Variants of a minibinder against a Hymenobacter TonB C-terminal domain-containing protein

The binder covered a patch of β-strands on its target, a TonB C-terminal domain-containing protein from Hymenobacter. Nonpolar and aromatic side chains lay exposed there, bordered by charged residues and loops. All structures and changes in binding described here were predicted, not measured.

Target sequence: MALRSTLRLPLLTCLAALPLAARAQTAPVPDLPVVAVLDELQDQRAGLRYYDAAGAPLPAAAGAASYEVLQRLDSAGISWRVRRYDMASRRPLLALGFGGALPWGVPEGPSRQWYPSGQLREQASYRKGMAEGRLQTYYPNGETRRLVDYYKQKAVRAECYTATGDAAECPPYHTFAQPTSGSPDVQQQLSQDYPQYLPADYARPGKGIVYFAFYVDTLGRATAPRILRGDDEALNAAVLEAIRHLPRFEPARLEGRLAPDPIEGFVLYSPAVAKRRKP

Starting binder, 66 residues: MPTLAELIKAARVSYFTEADKARALDEALARFLAIPDGEDEEEQIAQLHREFSEFLRLARRSDYPR

Predicted structure:
Amino acid sequence: MALRSTLRLPLLTCLAALPLAARAQTAPVPDLPVVAVLDELQDQRAGLRYYDAAGAPLPAAAGAASYEVLQRLDSAGISWRVRRYDMASRRPLLALGFGGALPWGVPEGPSRQWYPSGQLREQASYRKGMAEGRLQTYYPNGETRRLVDYYKQKAVRAECYTATGDAAECPPYHTFAQPTSGSPDVQQQLSQDYPQYLPADYARPGKGIVYFAFYVDTLGRATAPRILRGDDEALNAAVLEAIRHLPRFEPARLEGRLAPDPIEGFVLYSPAVAKRRKP
Amino acid sequence: MPTLAELIKAARVSYFTEADKARALDEALARFLAIPDGEDEEEQIAQLHREFSEFLRLARRSDYPR
């Protein structure tokens, strides 16, 4: 749960938007997180990424609803731009700068988002991954939805409206995916569940850790599970199987829209875990 | 090598790398391997789990719009 209202969570600021129409260099990129792709391309040209209609990454253009172009903005490679486009119309959907000392940067500078119609959805500015200045979001009809002024990483003014212009209480800007069972801790759930998928005679003399990732899609399903680190095939397989059996989540939301949510986590193994397998 | 507690504190300053995540994972594994079998084992595992979970929460820099 995003409970840090004053922390580095990306709440956006209003910015006088400048056209970000720099010509993109394109190249096929693997289906990897933006950070990993930028590391791979640190000394190379911009790459492409593809997403389906639910926002899940795809390995290639087939079935894509949108694509992203990643572009280095300076010779030092510490400033980057991500631009996302609608696959069918080629209209921009997102322009987001980010930077840092390494290719793993955070949002930095102006940011804009559009509805597929071309109507502005959001404008903001970031500094060191945190919103700064004015964040403004809009309904599809062009009316202001949210206006927040940030100063020193704190919201010092927040105003929200209905689609017809009436003042309204501000809902959360962003919520993470949550299990529908009421438990917020998917790692605890997986720690309890994974041992039942171990082979009956499984035994390992030492301790281990399995580091995993998956996405919660906009239908609340855990998808694309994978192991990021793990040296034991049976442990890895048990964790993957436990992820496949997770109940539906409440999907993440970003300014009221359903959004995919990447989740990373880990589980621990010790010989005591083998003795505690659920009957 | 920095401790997981030091990495948690550093994650509040704006930049966070995949190398930092890899170091945090290595440190967590080292602490896990060092936990002796015995009556305190479960509580020490739970504490490590809480600390690394907090680190991962802070490391969600990929929260920028996608």
């Amino acid at each position: 749960m995003a409970l840090r209202s004053t922390l580095r969570l990306p709440l956006l600021t209003c910015l006088a938007a400048l056209p970000l129409a720099a010509r993109a260099q394109t190249a096929p990129v693997p289906d990897l997180p933006v950070v990993a792709v930028l590391d791979e391309l640190q000394d190379q040209r911009a790459g492409l990424r593809y997403y389906d209609a639910a926002g899940a990454p795809l390995p290639a253009a087939a079935g894509a609803a949108s694509y992203e172009v990643l572009q280095r903005l300076d010779s030092a490679g510490i400033s980057w731009r991500v631009r996302r486009y609608d696959m069918a119309s080629r209209r921009p959907l997102l322009a987001l700068g980010f930077g840092g000392a390494l290719p793993w940067g955070v949002p930095e500078g102006p940011s804009r988002q559009w509805y597929p119609s071309g109507q502005l959805r959001e404008q903001a500015s970031y500094r060191k991954g945190m919103a700064e200045g004015r964040l403004q979001t809009y309904y599809p009809n062009g009316e202001t939805r949210r206006l927040v002024d940030y100063y020193k990483q704190k919201a010092v003014r927040a105003e929200c409206y209905t689609a017809t212009g009436d003042a309204a209480e501000c809902p959360p800007y962003h919520t993470f995916a949550q299990p529908t069972s009421g438990s917020p801790d998917v790692q605890q759930q997986l720690s309890q569940d994974y041992p039942q998928y171990l082979p009956a005679d499984y035994a390992r003399p030492g301790k281990g850790i399995v580091y995993f990732a998956f996405y919660v899609d906009t239908l609340g399903r855990a998808t694309a599970p994978r192991i990021l680190r793990g040296d034991d095939e049976a442990l890895n397989a048990a964790v993957l199987e436990a992820i496949r059996h997770l109940p539906r989540f409440e999907p993440a939301r970003l300014e009221g829209r359903l959004a995919p949510d990447p989740i990373e986590g880990f589980v621990l193994y010790s010989p005591a875990v083998a003795k505690r397998r659920k009957p | 090598m920095p401790t997981l507690a030091e990495l948690i504190k550093a994650a509040r300053v704006s930049y966070f790398t995949e190398a930092d995540k890899a170091r945090a994972l290595d440190e967590a594994l080292a602490r896990f391997l060092a936990i002796p079998d015995g009556e305190d084992e479960e509580e020490q595992i739970a504490q490590l789990h809480r600390e690394f979970s907090e680190f991962l929460r802070l490391a969600r820099r990929s929260d920028y719009p996608r």

From its second and third helices, the binder laid L25, L29 and F52 on a surface formed by target I209, Y211 and F266. Around them, binder K21, D26, E42 and R60 made salt bridges with target E264, R229, R276 and D261, respectively. Each mutant was built on and compared with the template, meaning the best design up to that point.

1. The V13W mutation was predicted to be affinity-neutral. In the binder's first helix, V13 only grazed target K128, and the tryptophan found no lasting partner, although the binder shifted on the target. The extra bulk apparently had nothing to rest against, and the template stayed as it was.

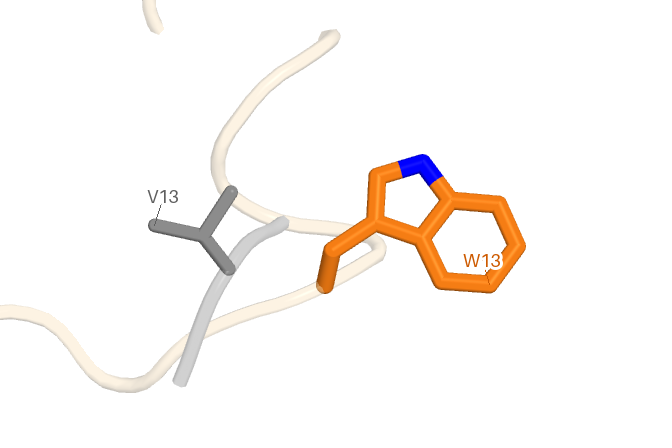
V13W, with no target residue near enough to draw; close-ups show the old side chain in gray, the new one in orange and target residues in blue. Each close-up shows one of several predicted models, with close polar atoms joined by dashes; only those that persist from model to model count as bonds in the text.

2. L25A + I45V + F52R made predicted binding weaker. In the template, binder L25 lay against target I209, Y211 and R229, binder F52 against target Y211 and F266, and binder I45 just reached target L268. The mutant could not be placed reliably, so its contacts were unknown. Trimming two nonpolar side chains and bringing a charge to an aromatic patch plausibly undermined the core, but no single mutation could be blamed. None was kept.

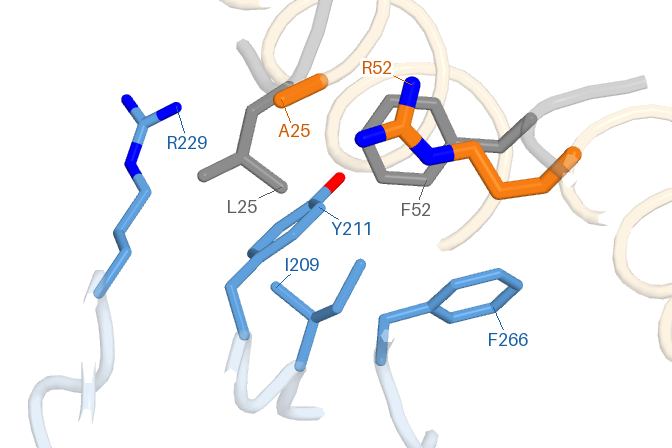
L25A and F52R, with target I209, Y211, R229 and F266.

3. As a result of L25F, computed affinity increased. The phenylalanine met the same target residues as the leucine, I209, Y211 and R229, and its broader, flat ring probably covered them better. The binder also shifted: its D37 and E41 gained salt bridges to target K207 and its H49 a hydrogen bond to target S191, while its F32 and R60 each lost a hydrogen bond involving backbone. This mutant became the template.

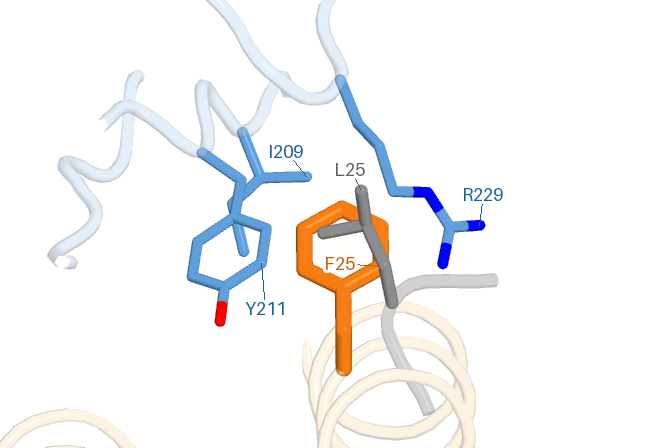
L25F, with target I209, Y211 and R229.

4. The predicted outcome of K21L was a large loss of binding. The lysine, in the second helix, had paired with target E264, whereas the leucine leaned on target W104. The binder moved, its E18 leaving target W104 and its D37 losing the bridge to target K207. A wholly nonpolar side chain seemed ill suited to this charged border, and K21 was retained.

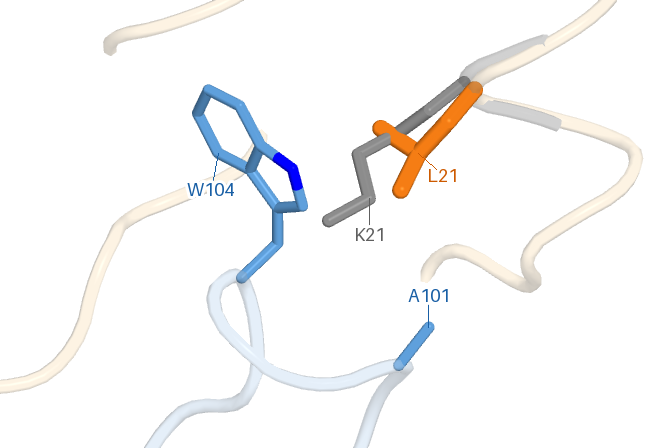
K21L, with the old binder laid onto the new pose, beside target A101 and W104.

5. In the modelled complex, F32L + D63W was an affinity-enhancing change. Binder L32 kept the phenylalanine's contacts with target K207, G208 and L268 but not Y269. In the third helix, D63 had brushed target Y126 and G129, and W63 made no persistent contact. The binder resettled, with its I35, E41 and I45 now packed against target K207. That snugger fit may have explained the gain, though neither mutation was tested alone here. Both were carried forward.

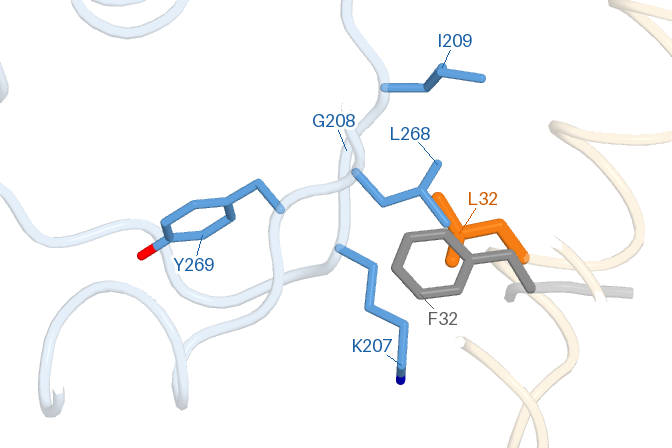
F32L, with target K207, G208, I209, L268 and Y269.

6. E27V + R61E + W63D made computed binding stronger. Binder positions 27 and 63 had no stable partner before or after, and E61 rested on target F176 as the arginine had. Binder L32 traded target L268 for I209, while binder I45 and F52 lost some packing. These contacts did not explain the gain or single out a mutation. All three entered the template, restoring aspartate at 63.

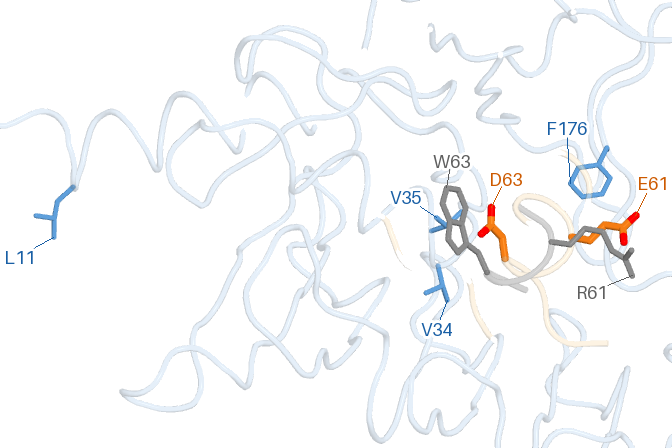
W63D and R61E, with target L11, V34, V35 and F176.

7. With F16V, predicted affinity rose. The phenylalanine, in the loop before the binder's second helix, had no consistent hold on the target, whereas V16 made a backbone hydrogen bond to target R4. Valine's side chain cannot form such a bond, so its effect was presumably indirect, the smaller, branched residue letting the main chain settle into place. Binder A19 left target W104, and binder K21 came near the like charge of target R8. The mutation was kept.

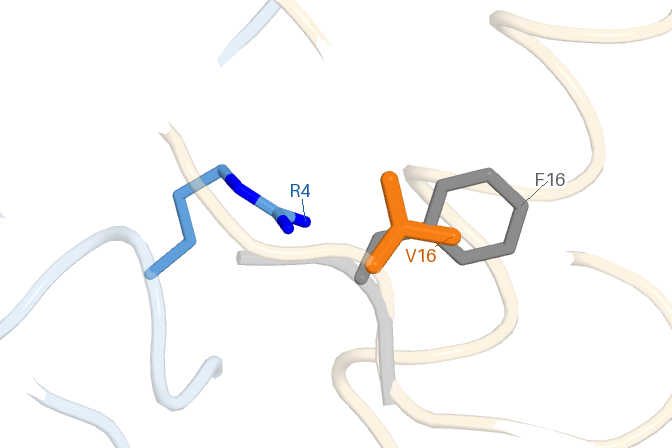
F16V, with target R4.

8. For modelled engagement of the target, L32V + L33D brought essentially no change. Binder V32 still touched target K207 and I209 but lost G208, and D33 only skimmed target K207, where L33 had packed. Binder L48, H49 and F52 gained contacts, while binder S53 lost its hydrogen bond to target Q187. Gains and losses may have cancelled, and the template was unchanged.

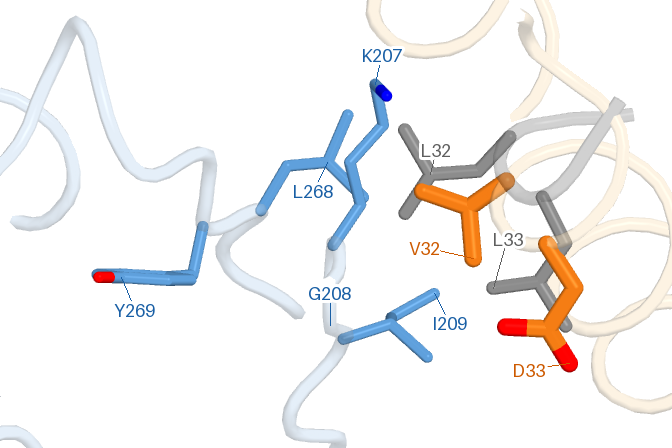
L32V and L33D, with target K207, G208, I209, L268 and Y269.

9. The S14G + H49A + F52L mutant was computed to be affinity-neutral. Binder loop position 14 stayed in glancing contact with target M130. In the third helix, A49 kept target F266 but lost L268, while L52 reached target Y211 as well as F266. Binder F25 lost its packing with target I209 and gained a backbone hydrogen bond to target Y211. The aromatic patch seemed to accept smaller nonpolar partners, at least in this combination, but the mutations were not adopted.

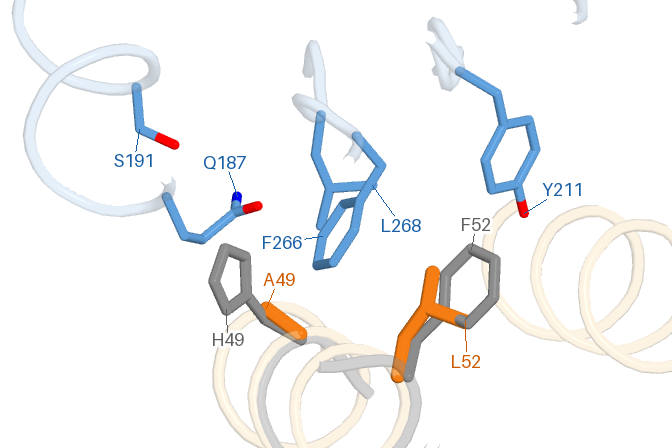
H49A and F52L, with target Q187, S191, Y211, F266 and L268.

10. V16Y weakened predicted binding. The backbone hydrogen bond to target R4 disappeared, and the tyrosine, like the earlier phenylalanine, found no steady partner. Binder A19 and A22 picked up target W104, while binder K21 lost its packing against target E264. A bulky ring probably kept this loop from settling against the target, and V16 stayed.

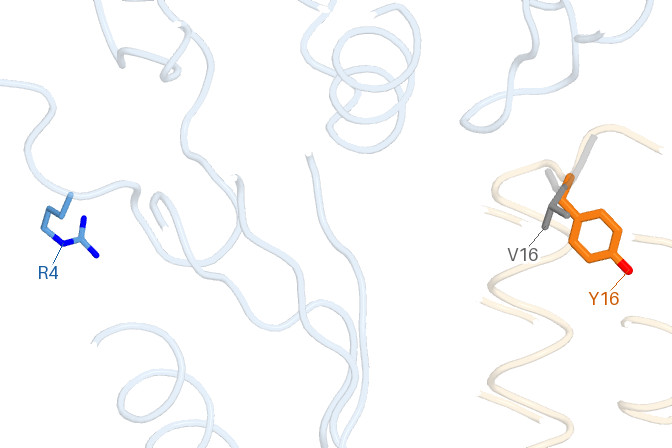
V16Y, with target R4.

11. After S14M + F25Y, computed affinity held. Binder M14 reached target M130 no better than the serine had, and Y25 covered target I209, Y211 and R229 as the phenylalanine did, suggesting that either ring suited the site. Binder D26 lost its salt bridge to target R229, while binder A19 and F52 gained packing. Neither mutation was taken forward.

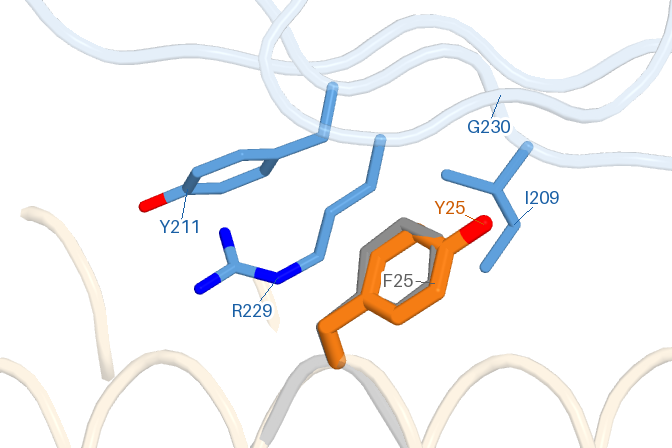
F25Y, with target I209, Y211, R229 and G230.

12. The predicted outcome of K21Y was no real change in binding. The lysine had bridged to target E264, but close to the positive charges of target R4 and R8. The tyrosine gave up that bridge to pack against and hydrogen-bond with target R4. A new polar contact and less repulsion may have paid for the loss. Leucine, tried on an earlier template, had no side-chain group for such a bond. The template kept K21.

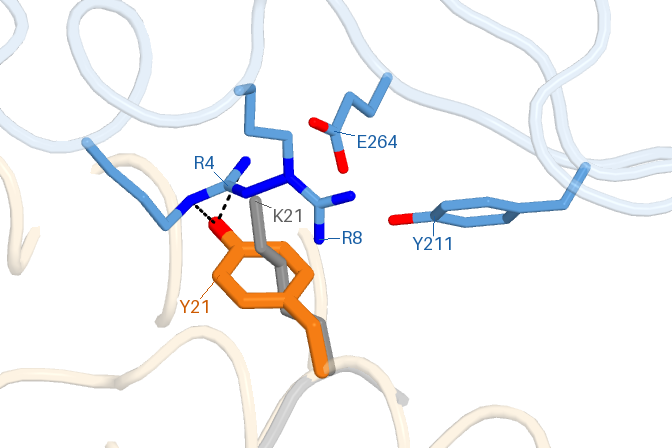
K21Y, with target R4, R8, Y211 and E264.

13. In the modelled complex, D63L was an affinity-neutral change. In this template, binder D63 lay against target A2 and R4 and hydrogen-bonded to the R4 backbone. The leucine kept none of this, which suggested that those contacts contributed little. It was not retained.

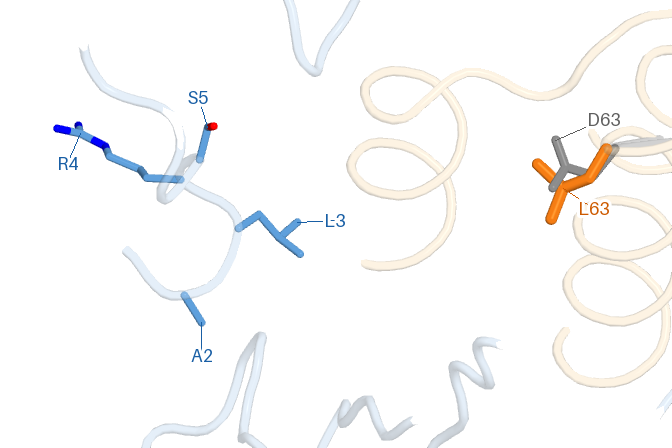
D63L, with target A2, L3, R4 and S5.

14. D63Y left predicted binding about the same. The tyrosine also let go of target A2 and R4, while binder F52 gained contact with target Y211 and binder K21 was no longer close to target R8. Position 63 again appeared tolerant, and the aspartate remained.

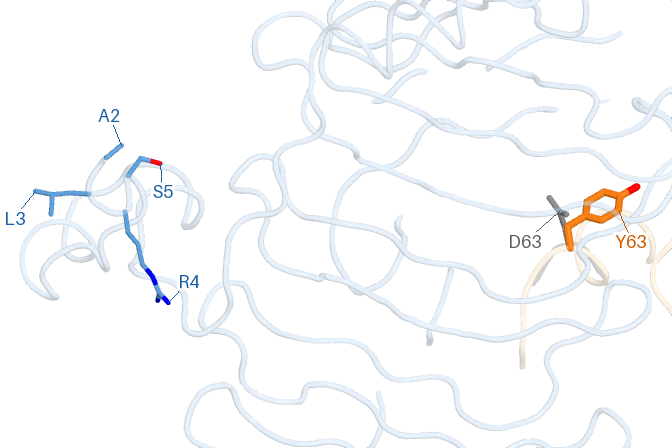
D63Y, with target A2, L3, R4 and S5.

The best design overall was mutant 7, which differed from the start by F16V + L25F + E27V + F32L + R61E. It was predicted to bind far better than the starting binder, with a confidently modelled interface.

Final sequence: MPTLAELIKAARVSYVTEADKARAFDVALARLLAIPDGEDEEEQIAQLHREFSEFLRLARESDYPR

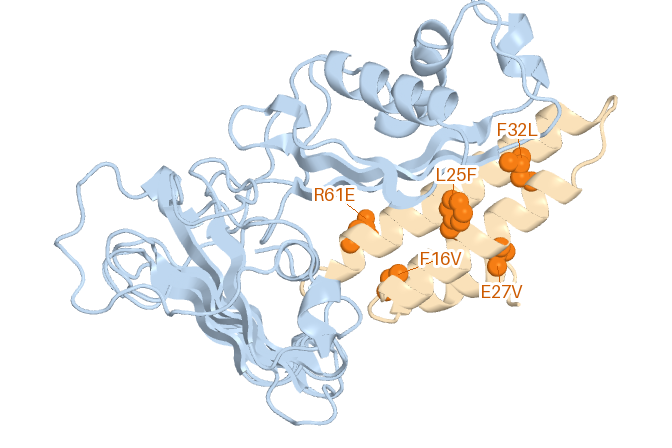
The whole final complex, with the target in pale blue, the binder in pale orange and side chains that differ from the start as orange spheres.

Taken together, the predictions favored a nonpolar core over target I209, Y211 and F266, with an aromatic ring at binder position 25 and hydrophobic side chains at 29, 52 and 56. Target K207 was held by packing from binder L32, I35 and I45 and by the acidic D37 and E41. At binder position 16 they preferred valine, which came with a backbone bond to target R4, and at 21 a side chain capable of a polar contact, whether lysine or tyrosine. Binder V27, L32 and E61 arrived only in combinations, so their separate worth remained unknown, while positions 13, 14 and 63 seemed to matter little. The predictions argued against leucine at 21, an aromatic ring at 16, and trimming the core while placing a charge at 52.